Mutating a minibinder against a Mastigocoleus GIY-YIG protein

The target, a GIY-YIG domain-containing protein from Mastigocoleus (possibly just one domain of it): MIVPKAVKPKLLPSIRLDNLEKLPEIAAIYFVLNDKEEVLYIGKTENIKQKWNSNAKQELLKVTRNAIITYFPVASADSLNQIETTLIKWFKPEYNVTEKNDCQFR

The starting 68-residue minibinder: SEEFEISEEEAEEILEMFASMMEMIAEIDKNNRESLREVLEEFIEFYGNNPEVIKKAKEIYREFIKKQ

Modelled complex:
Amino acid sequence: MIVPKAVKPKLLPSIRLDNLEKLPEIAAIYFVLNDKEEVLYIGKTENIKQKWNSNAKQELLKVTRNAIITYFPVASADSLNQIETTLIKWFKPEYNVTEKNDCQFR
Amino acid sequence: SEEFEISEEEAEEILEMFASMMEMIAEIDKNNRESLREVLEEFIEFYGNNPEVIKKAKEIYREFIKKQ
């Protein structure tokens, strides 16, 4: 079993918030990083460009101004959940593990 | 960034991550061949200004495909 410690989200393909339209239309695992390169949130999607539309951007800006989105593709929808769960358990991002946050970019 | 060159140390770090991601995907993803190819394609798109990184990433990818 691979321990995800070798995944370094800051080294993945990345997009700044003012360039979200350049995201590909692919199934992916994504990371929301702040300007200190801390992982705020890990998510999964069948279409990362559709997920990170202008509405999601505006909701994220309520939490942080200088975030970046990093990501990697996962072709199998069945595997998205397992990979996301593995990474959330490892990184324990604030916005995944805090039940009381009311963030709507998710 | 303004600089297109990646230091040798940075390149090693990037490629180590790439190999680990290939291994994670190969173990977990039922459609791993497609996922491995898509990861390589995004990697090439993102790191395409560094031909040594891309060359080595393709070598790593080919090793994983042979294992499949």

The site took in the target's N-terminal loop from I2 to S14, the region around I26, a strand carrying Y71, F72 and P73, and the following loop and helix out to L87. The binder faced it with two helices and their connecting loop. All structures and binding effects here were computed, not measured, and may be mistaken. Each variant was compared with the baseline, meaning the best design up to that point.

The first variant combined D29S and N31G in the binder's connecting loop and was predicted to bind worse. D29 had hydrogen bonded to target S79, which the serine only grazed, and the glycine gave up N31's contact with target S76. Either shortened side chain could have been responsible.

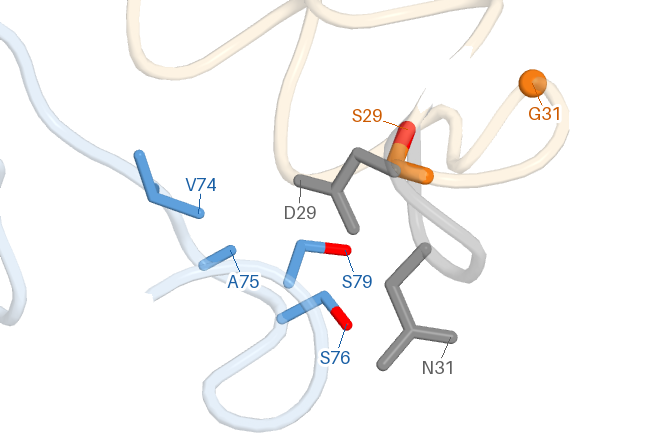
D29S and N31G near target S76 and S79, with old side chains gray, new ones orange and target residues blue. These views use one predicted model apiece and draw its polar contacts as dashes; the description keeps to bonds found in a majority of the models.

K30R in that loop, with E38I in the second helix, underperformed in silico. Arginine kept the salt bridge to target D78 but lost the lysine's packing against it, while isoleucine met target P73 as the glutamate had. Such small contact changes did not clearly explain the result.

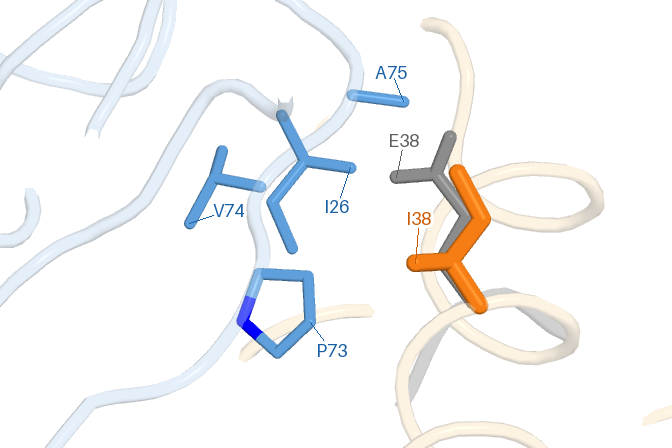
E38I beside target P73, V74 and A75.

For M17T, in the first helix, the predicted effect was positive. Methionine had lain across target V7, K8, L11 and L12. Threonine stayed against V7 and L12 and added hydrogen bonds to the backbone of target A6 and K8. Loops often leave backbone groups available, and pairing them with a short hydroxyl side chain probably outweighed the lost packing. This became the baseline.

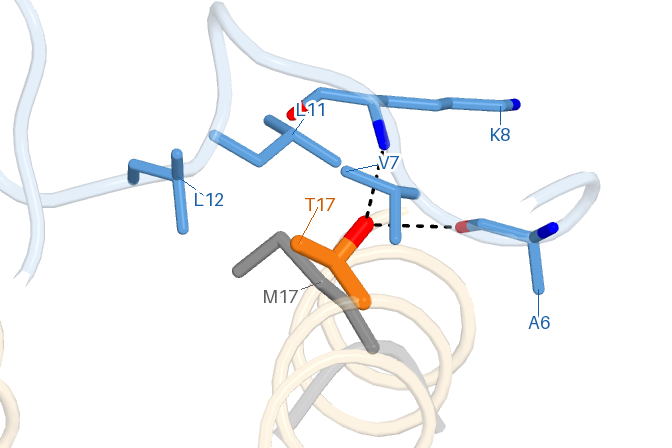
M17T with target A6, V7, K8, L11 and L12.

F46L, late in the second helix, was strongly disfavored by the calculation. The phenylalanine had covered target P13 and S14, but leucine reached only P13, and binder E42 lost its packing against target I26 and Y71. Flat aromatic rings stack well on proline, which may have been what the branched leucine could not reproduce.

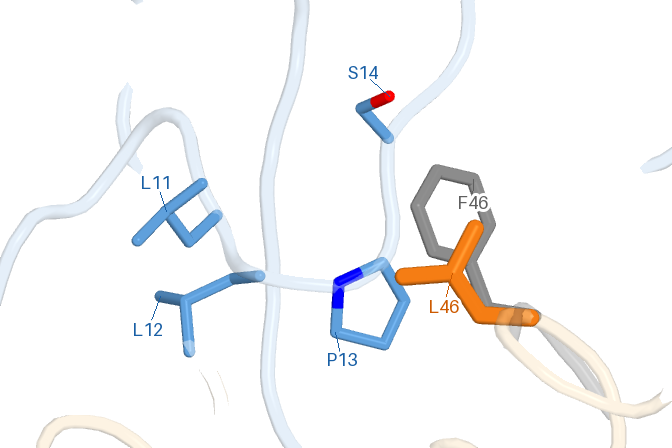
F46L next to target P13 and S14.

With S35I and F46S together in the second helix, binding was predicted to be much worse. Isoleucine traded the serine's hydrogen bond to the target A75 backbone for nonpolar contact with target P73, V74 and A75. Position 46 again lost target S14, so both mutations removed an existing interaction.

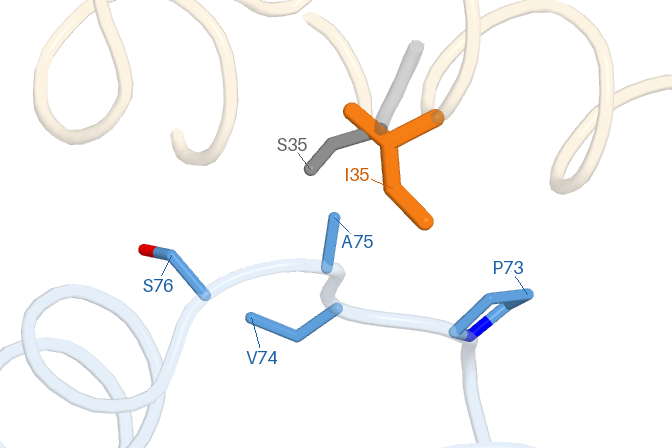
S35I alongside target P73, V74 and A75.

E16K and S20P, both in the first helix, had a strongly negative predicted effect. S20 had rested on target A6, with E16 just brushing it. The variant could not be placed reliably on the target, so its contacts were unknown. Proline lacks the backbone NH that a helix needs, making it the likelier cause, though the charge reversal may have contributed.

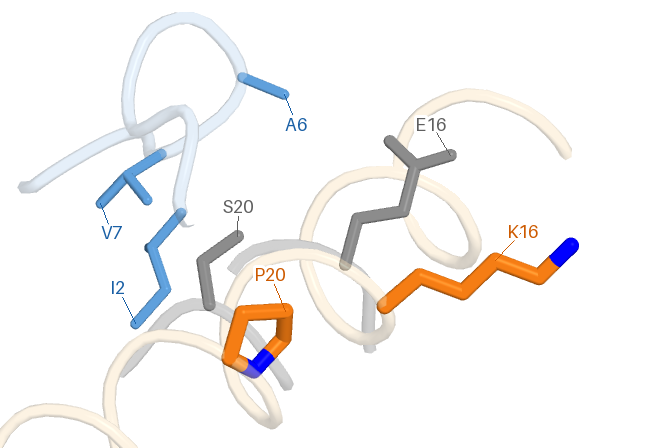
S20P and E16K near target I2, A6 and V7.

D29Y, alone in the connecting loop, was predicted to bind far worse. Tyrosine still touched target S79 but made no hydrogen bond to it, and binder E42 slipped off target I26. A bulky ring probably suited this turn less well than a short carboxylate able to accept nearby hydrogen bonds.

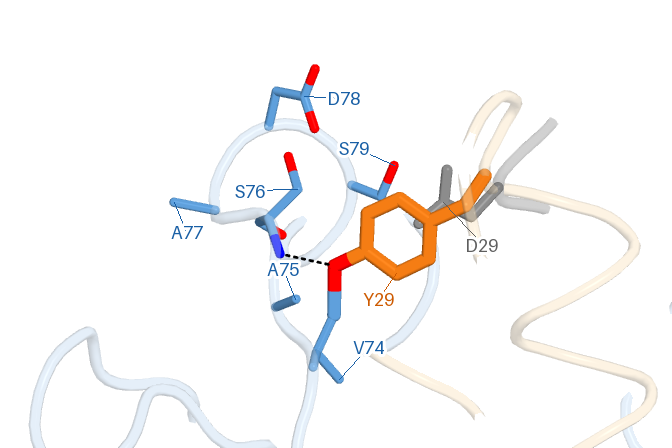
D29Y by the target stretch from V74 to S79.

The calculation disfavored E38T with E42F in the second helix. Threonine kept target P73 but lost A75. Phenylalanine extended position 42's contacts to target P13 and P24, yet could not replace the glutamate's hydrogen bond to target Y71, and binder F46 came off target S14. The broader nonpolar contact apparently did not make up for those losses.

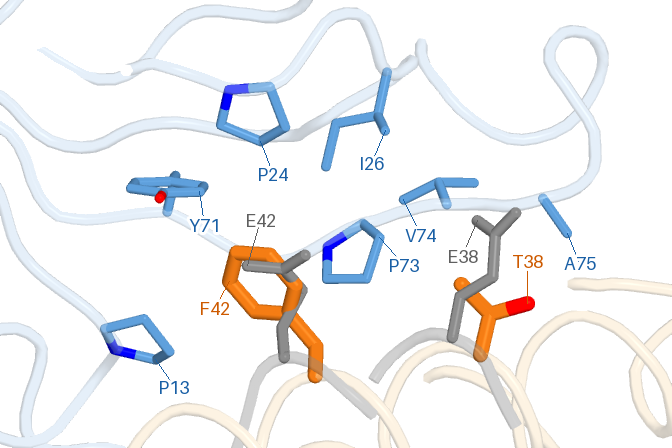
E42F and E38T with target P13, I26, Y71, P73 and A75.

E27L in the first helix and F43R in the second underperformed badly in silico. Leucine stayed against target I2. Arginine settled on target P13, which the phenylalanine had hardly reached, while binder M24 lost target F72 and I83. F43 may mainly have supported the binder's own core, where a charge would be costly, but the two mutations were not separated.

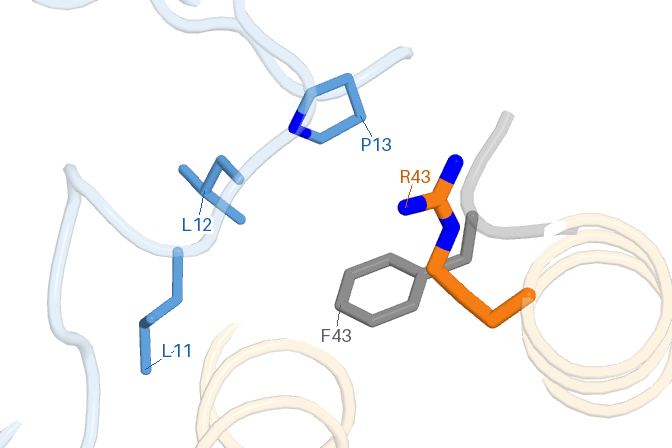
F43R near target L11, L12 and P13.

Combining E34L and F46Y in the second helix left predicted binding about the same, and the baseline stayed. Leucine took over the glutamate's contact with target A75. Tyrosine covered target P13 and S14 and added a hydrogen bond to S14, with no net gain for the pair. Keeping an aromatic ring there seemed to be tolerated.

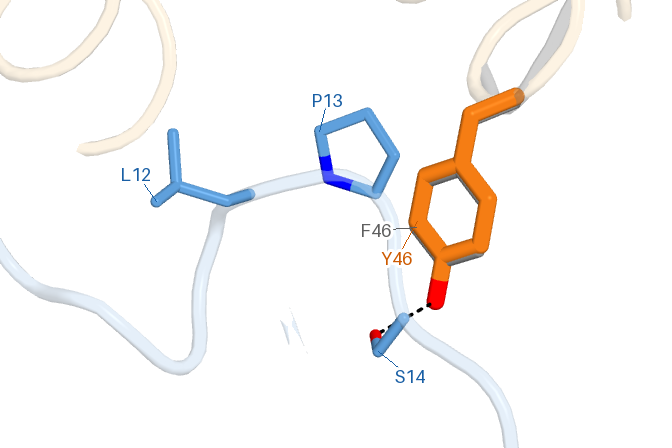
F46Y beside target L12, P13 and S14.

Another second-helix pair, S35D and F43W, was predicted to bind worse. Aspartate preserved the hydrogen bond to the target A75 backbone and also touched target V74, and tryptophan reached target L12 and P13. However, binder T17 lost target L12, I28 lost target I2 and E34 lost target A75, suggesting that the larger side chains displaced existing contacts.

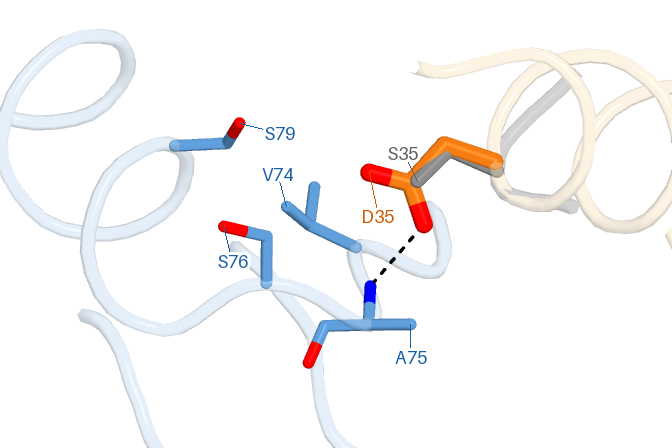
S35D with target V74, A75 and S76.

E13Q, in the first helix, was essentially neutral in silico and was not kept. The glutamate's salt bridge to target K8 gave way to glancing contact with K8 and L11. Exposed salt bridges compete with water, which may be why this one was dispensable.

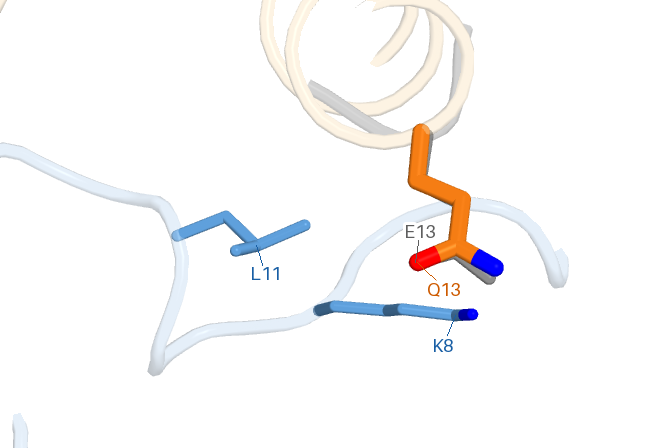
E13Q near target K8 and L11.

For M21K in the first helix plus E42T in the second, the predicted effect was sharply negative. M21 had sat against target V7 and F72, and E42 had hydrogen bonded to target Y71. No dependable bound structure emerged. A charge in that hydrophobic patch could have done the damage, as could a side chain too short to reach Y71.

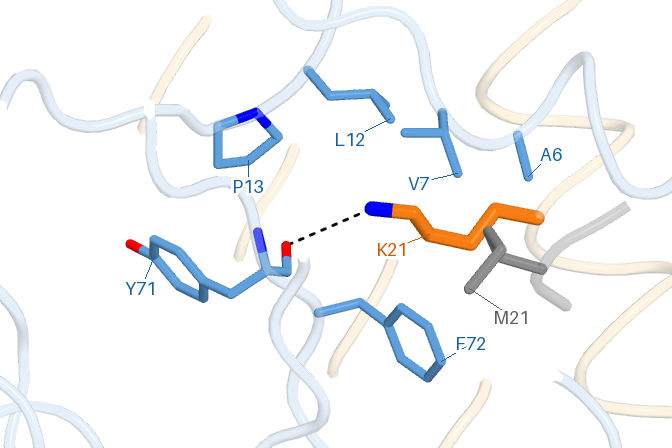
M21K among target V7, L12 and F72.

T17N, in the first helix, was heavily disfavored by the calculation. Asparagine kept the hydrogen bond to the target K8 backbone but lost the one to A6, and leaned on target K8 and L11 in place of V7 and L12. Binder M24 also left target F72 and I83. Polarity alone appeared insufficient, and threonine's compact pairing of hydroxyl and methyl probably fitted this loop better.

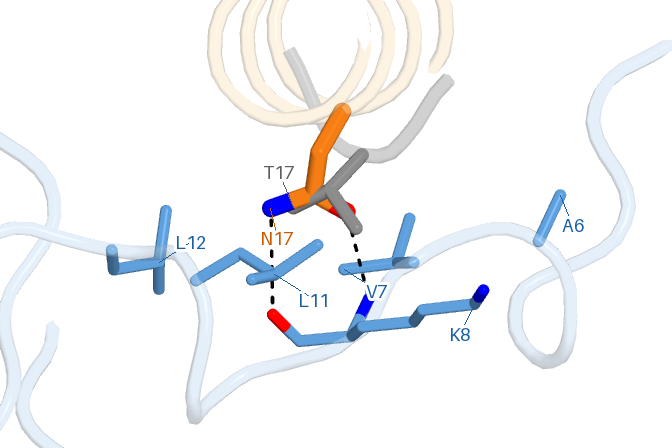
T17N against target A6, V7, K8, L11 and L12.

S35M with E38V, in the second helix, was predicted to bind much worse. Methionine spread over target V74, A75 and S79 without the serine's hydrogen bond, and binder D29 lost its packing against S79. Valine kept only target P73. Crowding at position 35 was plausible, although every variant that replaced E38 had also fallen behind.

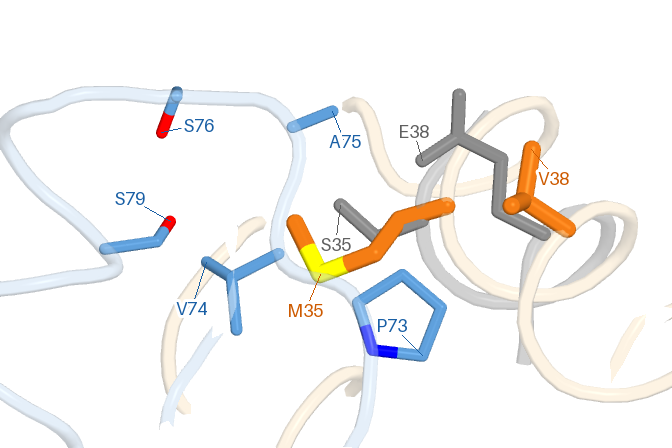
S35M and E38V near target P73, V74, A75 and S79.

F46S by itself had a negative predicted effect. Serine retained target P13 and lost S14, again pointing to the value of a ring. The setback was milder than with S35I included, implying that the isoleucine carried its own cost. The contacts did not fully explain why leucine had fared worse than serine here.

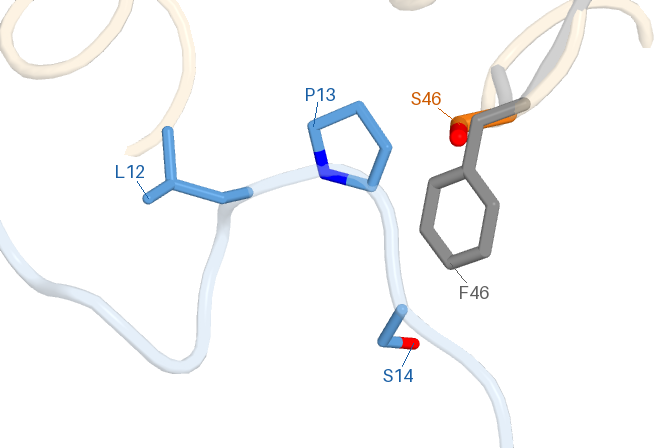
F46S next to target P13 and S14.

I14S and I28V, in the first helix, made little predicted difference and were not carried forward. Serine still touched target L11. Valine kept target Q82 and I83 while exchanging I2 for M1 and S79. Binder D29 also lost its hydrogen bond to target S79, so that bond alone seemed unlikely to explain the earlier D29 results.

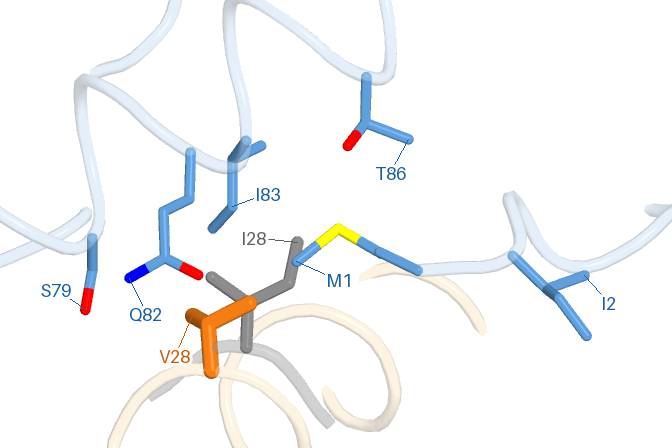
I28V with target M1, I2, S79, Q82 and I83.

S1N at the binder's N-terminus, with S35G in the second helix, outperformed the baseline in silico and replaced it. Neither residue at position 1 made lasting contact with the target. Glycine gave up the hydrogen bond to the target A75 backbone, and binder D29 moved from target S79 to bond with that backbone instead. Binder M21 regained target L12, and E23 reached target I2. Removing the side chain at 35 probably made room for D29, though S35G was never tested alone.

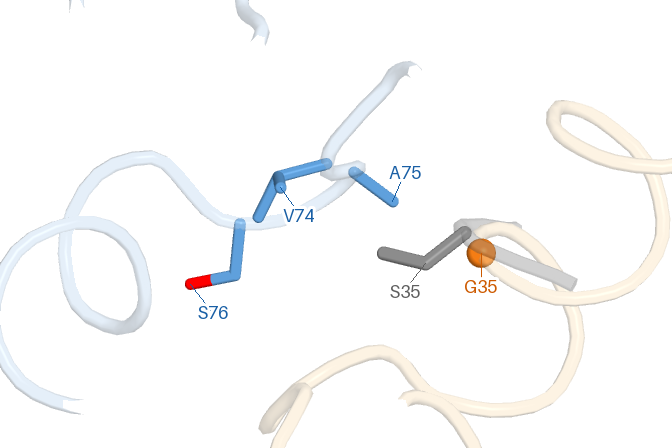
S35G beside target V74, A75 and S76.

The best design overall carried S1N, M17T and S35G and was predicted to bind far better than the start, with a confidently modelled interface: NEEFEISEEEAEEILETFASMMEMIAEIDKNNREGLREVLEEFIEFYGNNPEVIKKAKEIYREFIKKQ

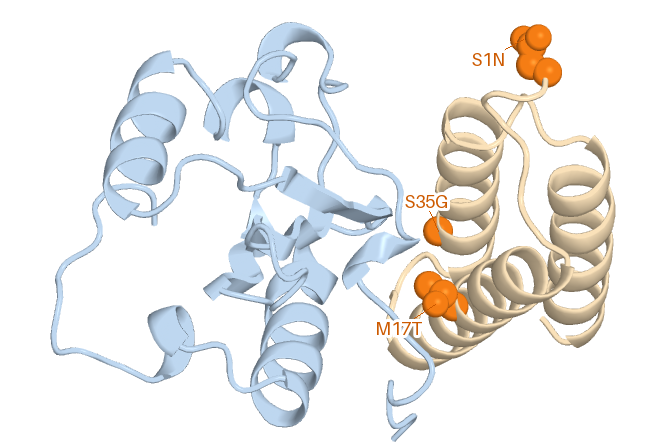
The final complex, with the target pale blue, the binder pale orange and the side chains that differ from the start as orange spheres.

Taken together, the predictions favor threonine at binder position 17, hydrogen bonding to the backbone of target A6 and K8, and an aromatic ring at 46 over target P13 and S14. They favor aspartate at 29, which ended up bonded to the backbone of target A75 and S76, probably helped by glycine at 35. In the final model, binder M21, M24, I25 and I28 supplied nonpolar side chains to the patch formed by target V7, L12, F72, I83 and L87. Keeping glutamates at binder 38 and 42, along target P73 and Y71, also looks preferable, although both were only changed in pairs. Binder positions 13, 14 and 34 appeared more forgiving.

The predictions argue against asparagine at binder 17, tyrosine at 29 and leucine or serine at 46. Less directly, since other mutations came along, they discourage bulk at 35, proline at 20 and positive charge at 21 or 43. Larger side chains that touched more of the target did not improve predicted binding, while both gains came in variants that shortened an interface side chain and formed new hydrogen bonds to the target's loop backbone.